Designing a minibinder for bacterial TsaB

How does a small protein cover a greasy surface that has charged and polar groups around its edge? That is the problem at this site on TsaB, the dimerization subunit of the bacterial tRNA threonylcarbamoyltransferase complex. Its helices present leucine, isoleucine and alanine beside arginine, lysine and aspartate, which are costly to take out of water without a partner.

The target sequence: MQMKILAIETSTLSGSVAIVEDNGVLCELALHVEETHSSQLLPAIQYVLQIARLTPDSVDGFAVAVGPGSFTGLRIGMAAVKGLAAAAAKPIIGISTLEAMAWAFPFSPYPMCPMIDARMKEVYGAWFRAAAGEIERVSEDFVLPPHQLLKEVKEKTLFFGTGALRYRAEIVDALGEQALFPPEAIMGARASVVGLLAAKRLQRGDADDLDSIEPLYIRQAQAIAPRKRRTER

The 83-residue starting binder: RRERRRSKREIFERFLKKLAAYFLSDADDPEFFFDDDDDDDDDDDDDDDDWLERLREAERAAREFIEFFEMLKEFLEEWGFLD

Folding the sequences together gives this model.
């Protein structure tokens, strides 16, 4: 059965909307401008639906990048997907932004560290490896200064994303030839990848709960959730 | 089609209430009291401007959410989801 997913990615200053079908992309609109996602997102959704000749209730599910990333951008994307999924009575699927970024390189012979600028001289990131055209997550998502995560690097490693752009000089200074950087145009998450990953989940009958799904707030989780260990508080 | 006692508008209103609660809880709570990475190298002043900056950020976020909600409602109306 051909499964159609409308997917939204607004984790960073760039954003995208896509409609995917099981095995490919019907339409994708990518925006690389410094405009607010709130003013561009709904027109972009309308455009891709019109091009694909679909209505929101004719898709099989809705997918959203859940972060980490921009606090406001994640909320806007989540609000759009929750609104559409509720109105159309269709499943909702959340996809990790860092995982979607890593899926750009399914045959990389090197470890991968997608990185999103997290302000305060930190990055959101995680470690991934490629194996036989699939992406394997090697770590949980983290928020760290670059100098701390760079201590883990023992071989040539692919760095990409807004964090890798911002801290490129520091990464090169620390790692030299071990730091590899792909072209800027392919380093962000894409809604098409979010949609394809979501389609795989939905084909297994796996979807998220519309009421409880929320963006992944790593910095907030690190500050509060780990304090549960401090029973002495 | 009386079986859907919850009109599309009622579904959307419930969705809005949840988003508003979610959005406003973050603006009131976590950023002002617990996230404290001391000695960061960028914004190092911990005076009254820091509190005002956080308030201005919360205000901007709330305004953007309201504008987006208004557009989302209009978008759903154009597709026939709200009556």
């Amino acid at each position: 059965m051909q499964m159609k997913i409308l997917a939204i990615e607004t984790s960073t200053l760039s954003g995208s909307v896509a409609i995917v079908e099981d095995n490919g992309v019907l339409c994708e609109l990518a925006l690389h401008v410094e405009e607010t996602h709130s003013s561009q997102l709904l027109p972009a959704i309308q455009y891709v639906l019109q091009i694909a000749r679909l209505t929101p209730d004719s898709v099989d599910g809705f997918a959203v990048a859940v972060g980490p990333g921009s606090f406001t951008g994640l909320r806007i994307g989540m609000a759009a997907v929750k609104g559409l999924a509720a109105a159309a009575a269709k499943p909702i699927i959340g996809i990790s932004t860092l995982e979607a970024m890593a899926w750009a390189f399914p045959f990389s012979p090197y470890p991968m560290c997608p990185m999103i600028d997290a302000r305060m001289k930190e990055v959101y990131g995680a470690w991934f490896r490629a194996a036989a055209g699939e992406i394997e997550r090697v770590s949980e998502d983290f928020v760290l200064p670059p100098h701390q995560l760079l201590k883990e690097v023992k071989e040539k490693t692919l760095f990409f994303g807004t964090g890798a752009l911002r801290y490129r000089a520091e990464i090169v200074d620390a790692l030299g030839e071990q730091a590899l950087f792909p072209p800027e145009a392919i380093m962000g998450a894409r809604a098409s990848v979010v949609g394809l990953l979501a389609a795989k989940r939905l084909q297994r009958g796996d979807a998220d709960d519309l009421d409880s799904i929320e963006p992944l707030y790593i910095r907030q989780a690190q500050a509060i959730a780990p304090r549960k260990r401090r029973t002495e508080r | 089609r009386r079986e859907r006692r919850r009109s599309k508008r009622e579904i959307f209103e419930r969705f809005l209430k949840k988003l508003a609660a979610y959005f406003l809880s973050d603006a009131d709570d976590p950023e002002f009291f617990f996230d404290d990475d001391d000695d960061d190298d960028d914004d190092d002043d911990d005076d009254d401007d820091d509190w005002l900056e956080r308030l201005r950020e919360a205000e901007r976020a709330a305004r953007e959410f309201i504008e987006f909600f208004e557009m989302l409602k209009e978008f759903l109306e154009e597709w026939g989801f709200l009556d």

Every structure and binding effect here is a computational prediction, and nothing is measured by experiment.

The binder begins with two helices against TsaB, joined by a long acidic loop. On the first, F15 and L19 meet target A79, and K18 pairs with target D211. On the second, F68, L72 and F75 gather around target L42. Each round makes several replacements in the baseline, the best design so far.

Round 1. The replacements are P30I, F34H, E64K and L72K, and predicted affinity falls. In the baseline, E64 hydrogen-bonds to target S38, L72 rests on target L42, and F34 meets target A223 and I224. The variant has no reliable placement, so we can only infer that a charged lysine may suit the surface of target L42 poorly. We keep the starting design.

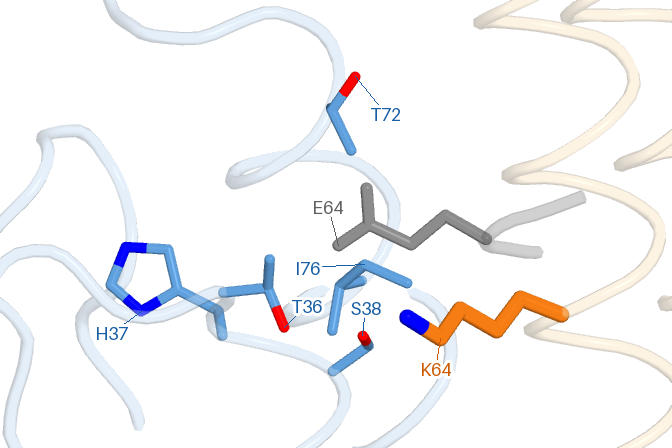
Binder E64K, laid onto the earlier pose near target S38, T72 and I76, with the old side chain gray, the new one orange and target residues blue. Only one of the repeated predictions is pictured each time, with dashes for its possible hydrogen bonds; some don't hold up in repeat predictions, and the text doesn't count them.

Round 2. With F34G, D40P and E64I, predicted binding is improved. On the second helix, isoleucine gives up the hydrogen bond to target S38 and only grazes target T36, S38, T72 and I76. The new loop residues hardly reach TsaB, but the binder shifts and its L76 gains target A87. Shedding a charge at the interface may help, though no single replacement can take the credit. All three enter the baseline.

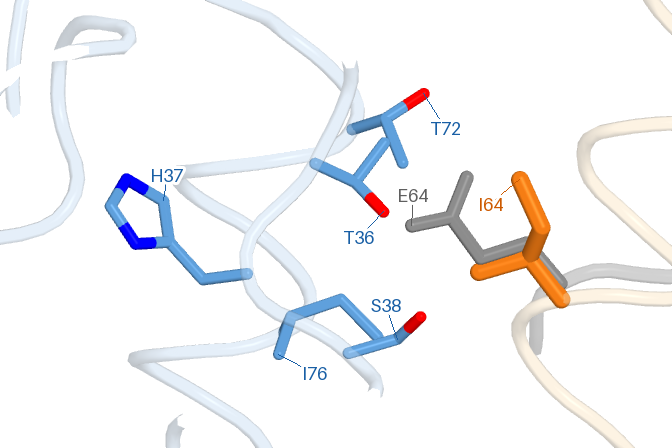
Binder E64I beside target T36, S38, T72 and I76.

Round 3. Next come D26E, E31F, F32L and L72A, and predicted affinity falls sharply. The baseline loop uses D26 for a salt bridge to target R75 and F32 to cover target F71. The new contacts are uncertain, but a longer acid could disturb that bridge, and alanine at 72 offers target L42 much less surface. The baseline stands.

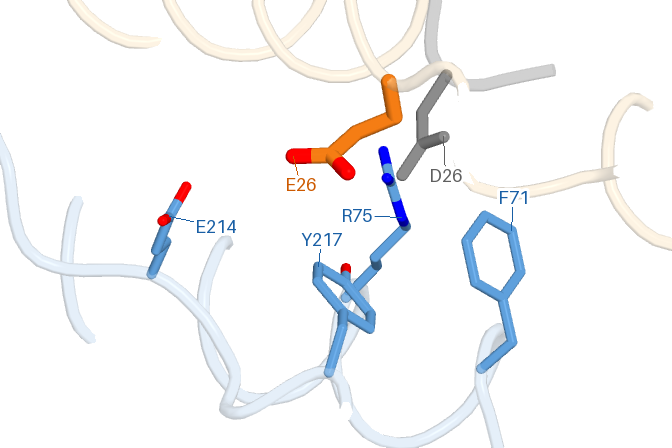
Binder D26E near target F71, R75, E214 and Y217.

Round 4. The set D36M, P40W, F65N and F75N is expected to reduce affinity greatly. Both phenylalanines lie on the second helix, F65 against target T72, R75 and I76, and F75 against target L42, I45 and Q46. No dependable complex emerges. Small, polar asparagines probably cannot cover these patches, and the set is dropped.

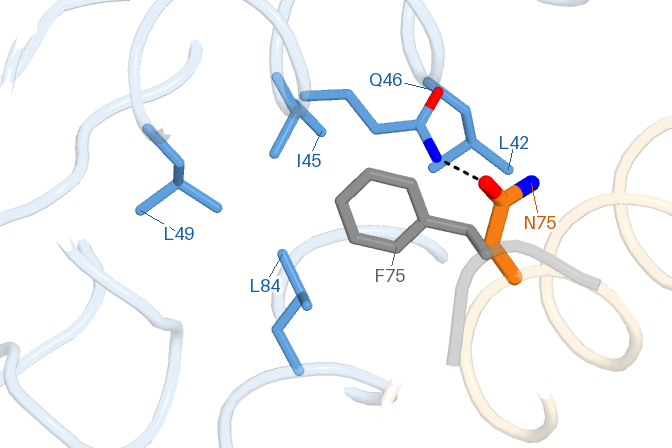
Binder F75N with target L42, I45, Q46 and L84.

Round 5. After F23H, D45E and F81N, predicted binding is reduced. Baseline F23 leans on target R75, while F81, near the binder's end, sits among target P56, D57, A87 and A88. The variant cannot be placed with confidence, but making both contact residues more polar is a plausible cost. None of these is kept.

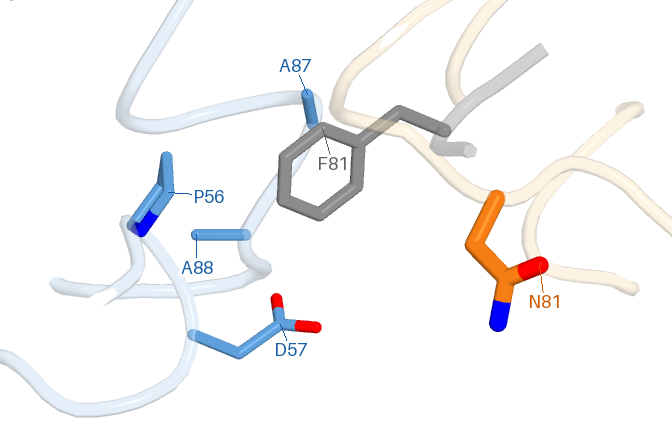
Binder F81N among target P56, D57, A87 and A88.

Round 6. F15Y, G34E and D48H leave predicted binding essentially unchanged. On the first helix, tyrosine adds a hydrogen bond to the backbone of target L210 but loses target A86 as the binder shifts. Neither E34 nor H48 holds a steady contact. Gain and loss may cancel, and the baseline stays.

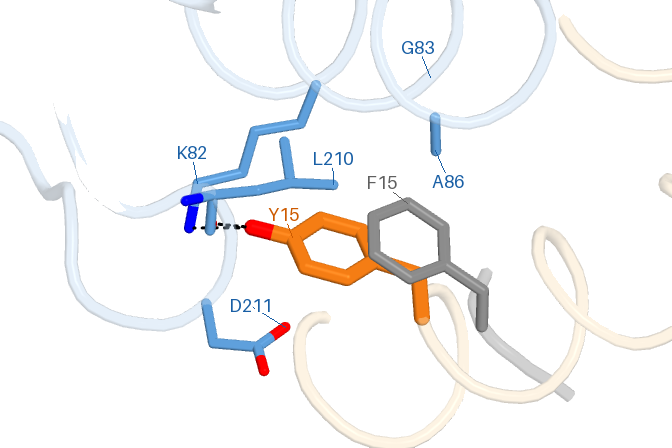
Binder F15Y beside target K82, A86 and L210.

Round 7. Now take F12L, F23L and W79H: predicted affinity rises. L12 meets target A86 and A87 in place of G83, and L23 reaches target A79 as well as R75. H79 keeps the hydrogen bond to target Q46 while covering less surface. Binder residue 23 loses its backbone hydrogen bond to target R75, but Y22 and S25 gain bonds to that arginine. Smaller side chains may let the binder settle into this new position. All three are carried forward.

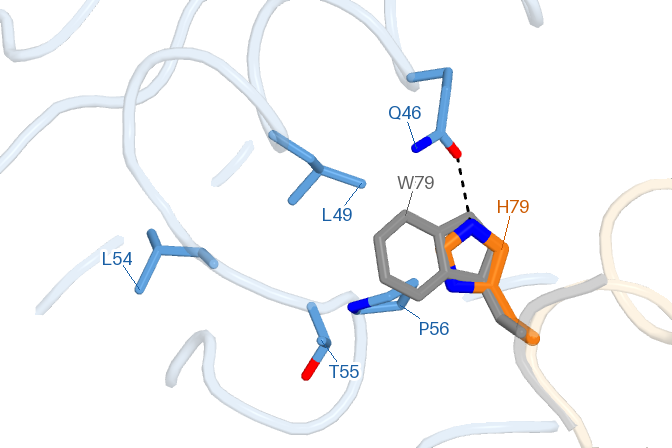
Binder W79H near target Q46, L49 and P56.

Round 8. With L23V and F65W, predicted affinity falls. The shorter valine loses target A79 and scarcely reaches R75, while tryptophan trades target F71 and T72 for A79. The binder moves, and its Y22 and S25 lose their hydrogen bonds to target R75. Either change in size could upset the fit, and neither is retained.

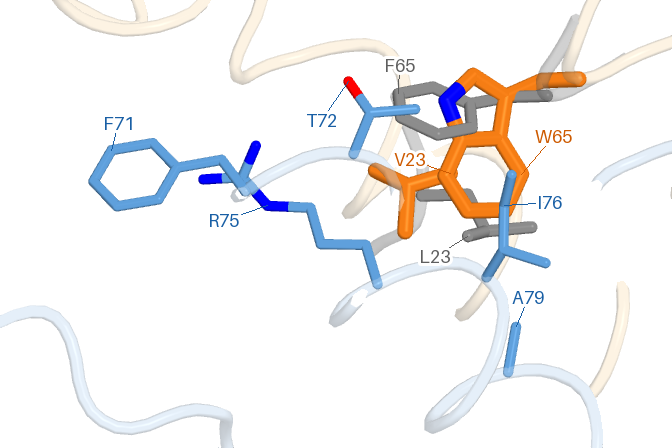
Binder F65W and L23V around target F71, R75, I76 and A79.

Round 9. The replacements are P40N, F68I, L76F and F81L, and predicted binding is much reduced. Baseline F68 spans target S38, L41, L42, I76, A79 and A80. With no trustworthy structure for the variant, we can only suspect that isoleucine falls short of that span. Losing the ring at 81 or adding bulk at 76 could also matter. We return to the baseline.

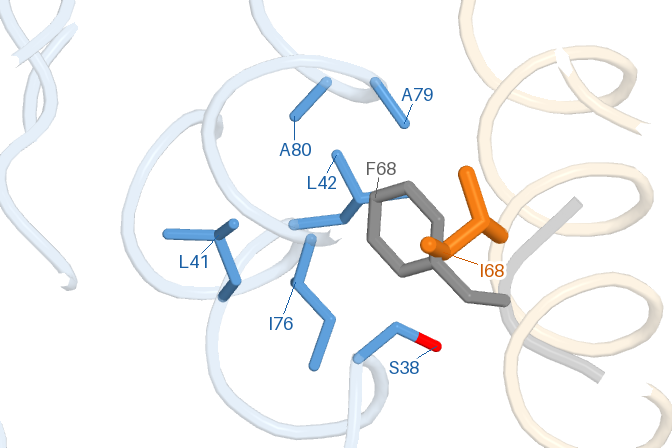
Binder F68I among target L41, L42, I76 and A79.

Round 10. Together, Y22F and D36N are expected to enhance affinity. F22, on the first helix, keeps its contacts with target R75 and M78 and adds P215. In the loop, N36 gives up a salt bridge to target R119. A ring without a hydroxyl may suit the methionine and proline better, and an exposed salt bridge is often worth little. Both replacements join the baseline.

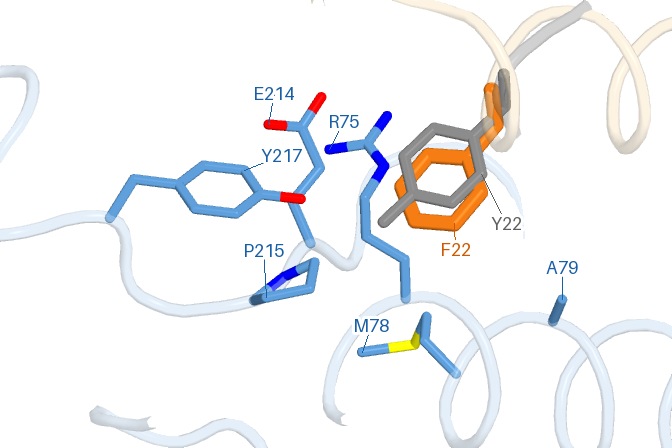
Binder Y22F beside target R75, M78 and P215.

Round 11. For F15Y, A27L, D38P and F81Y, predicted affinity rises. Both tyrosines preserve the old ring contacts. Y15 adds a hydrogen bond to the backbone of target L210, and Y81 bonds to the backbone and side chain of target D57. In the loop, L27 lies more fully on target F71, and P38 brushes target R119. Since F15Y is also part of the neutral round 6, the gain may come from its companions. All four are adopted.

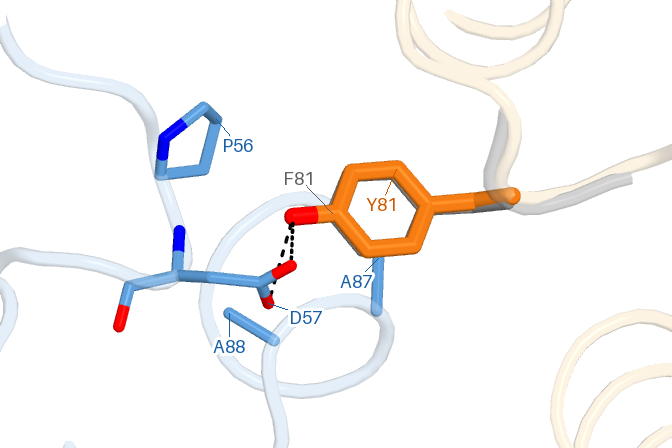
Binder F81Y with target P56, D57, A87 and A88.

Round 12. With D26P, D46A and F68L, predicted binding is reduced. L68 keeps target S38 and I76 but loses L41, L42, A79 and A80. P26 settles against target F71 and R75, yet binder L23 and S25 lose backbone hydrogen bonds to that arginine. New contacts from binder E67 and M71 apparently cannot compensate, so the baseline holds.

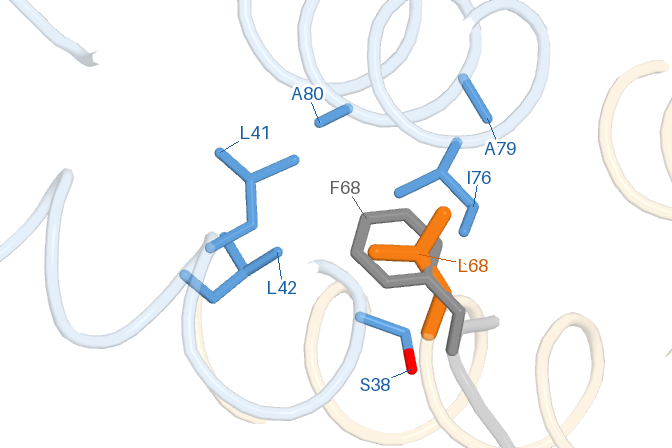
Binder F68L among target S38, L42, I76 and A80.

Round 13. Here we have E31R, M71Y and F75N, and predicted affinity falls steeply. Baseline E31 lies against target Q220 and A223, and M71 against target S39. The variant's placement is unresolved. F75N appears in a large loss again, which suggests that the patch at target L42, I45 and L84 needs a nonpolar partner, although the replacement is not isolated. The set is discarded.

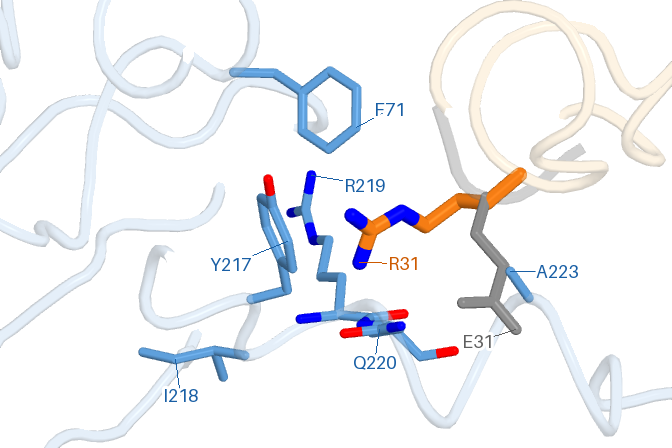
Binder E31R near target R219, Q220 and A223.

Round 14. L19T, I64D, M71L and F75Y are expected to reduce affinity severely. T19 leaves target A79 and K82 for R75, Y75 loses target I45 and L84, and D64 and L71 make only glancing contacts. The shifted binder gains a salt bridge from its R14 to target D211, but its Y15 loses the bond to target L210. Added polarity on the nonpolar face is a likely cause, and nothing is carried forward.

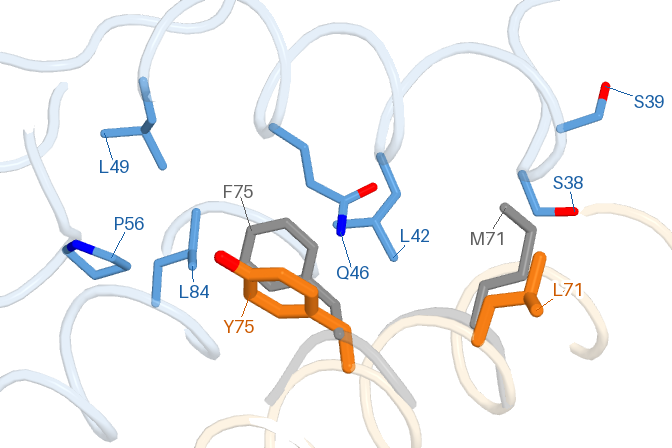
Binder F75Y and M71L near target S38, L42, Q46 and L84.

Round 15. After F32H, A61P and F65H, predicted affinity falls. H32 still meets target F71, but H65 retains only target T72, losing F71, R75 and I76. P61 loses a faint contact and may distort the second helix, since proline cannot donate a backbone hydrogen bond. The variant sits differently, and we keep the baseline.

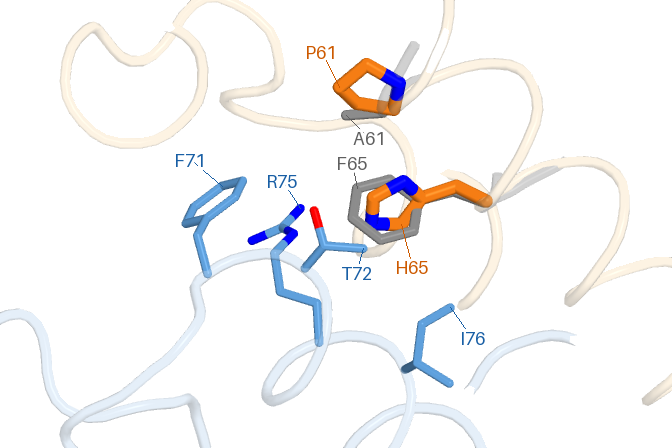
Binder F65H and A61P beside target F71, T72, R75 and I76.

Round 16. With G34D, N36M and R54L, predicted binding is about the same. None of these positions has a steady target contact beforehand, and afterward D34 merely grazes target M120. That fits positions outside the main interface, and the baseline remains.

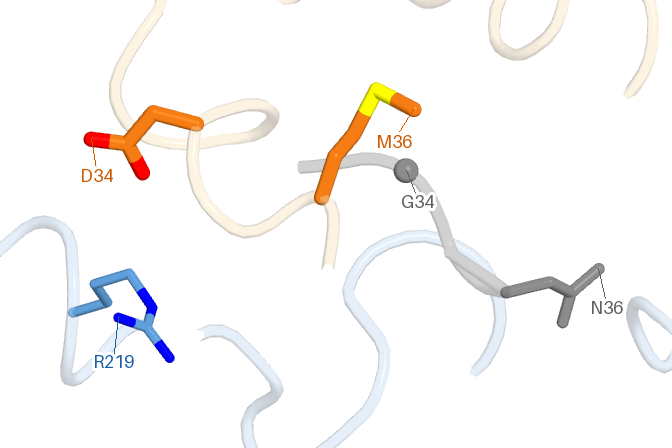
Binder N36M and G34D with target R219, the old binder laid onto the new pose.

The best design is the one from round 11, which also carries the replacements from rounds 2, 7 and 10. Its predicted binding is far better than that of the start, and its interface is modelled with confidence.

Its sequence: RRERRRSKREILERYLKKLAAFLLSDLDDPEFFGDNDPDPDDDDDDDDDDWLERLREAERAARIFIEFFEMLKEFLEEHGYLD

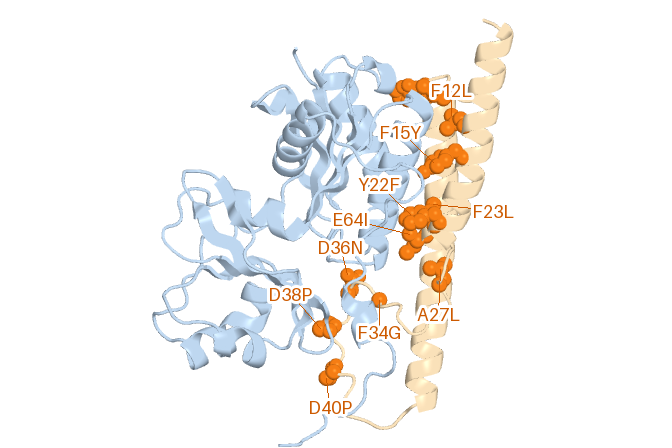
The whole final complex, with the target pale blue, the binder pale orange and side chains that differ from the start as orange spheres.

So what does TsaB want from a binder? Bearing in mind that the replacements come in groups, the predictions favor phenylalanines at binder 65, 68 and 75, with leucine at 72, over the surface around target L42 and I76. On the first helix they favor leucines at 12, 19 and 23 and phenylalanine at 22, with the nearby backbone placed to bond to target R75. In the loop, L27 and F32 cover target F71.

At the rim, the predictions favor designs whose polar groups have partners: binder Y81 with target D57, H79 with target Q46, Y15 with the backbone of target L210, and K18 with target D211. They argue against shrinking the second helix's central side chains, making them polar or charged, or putting proline in that helix.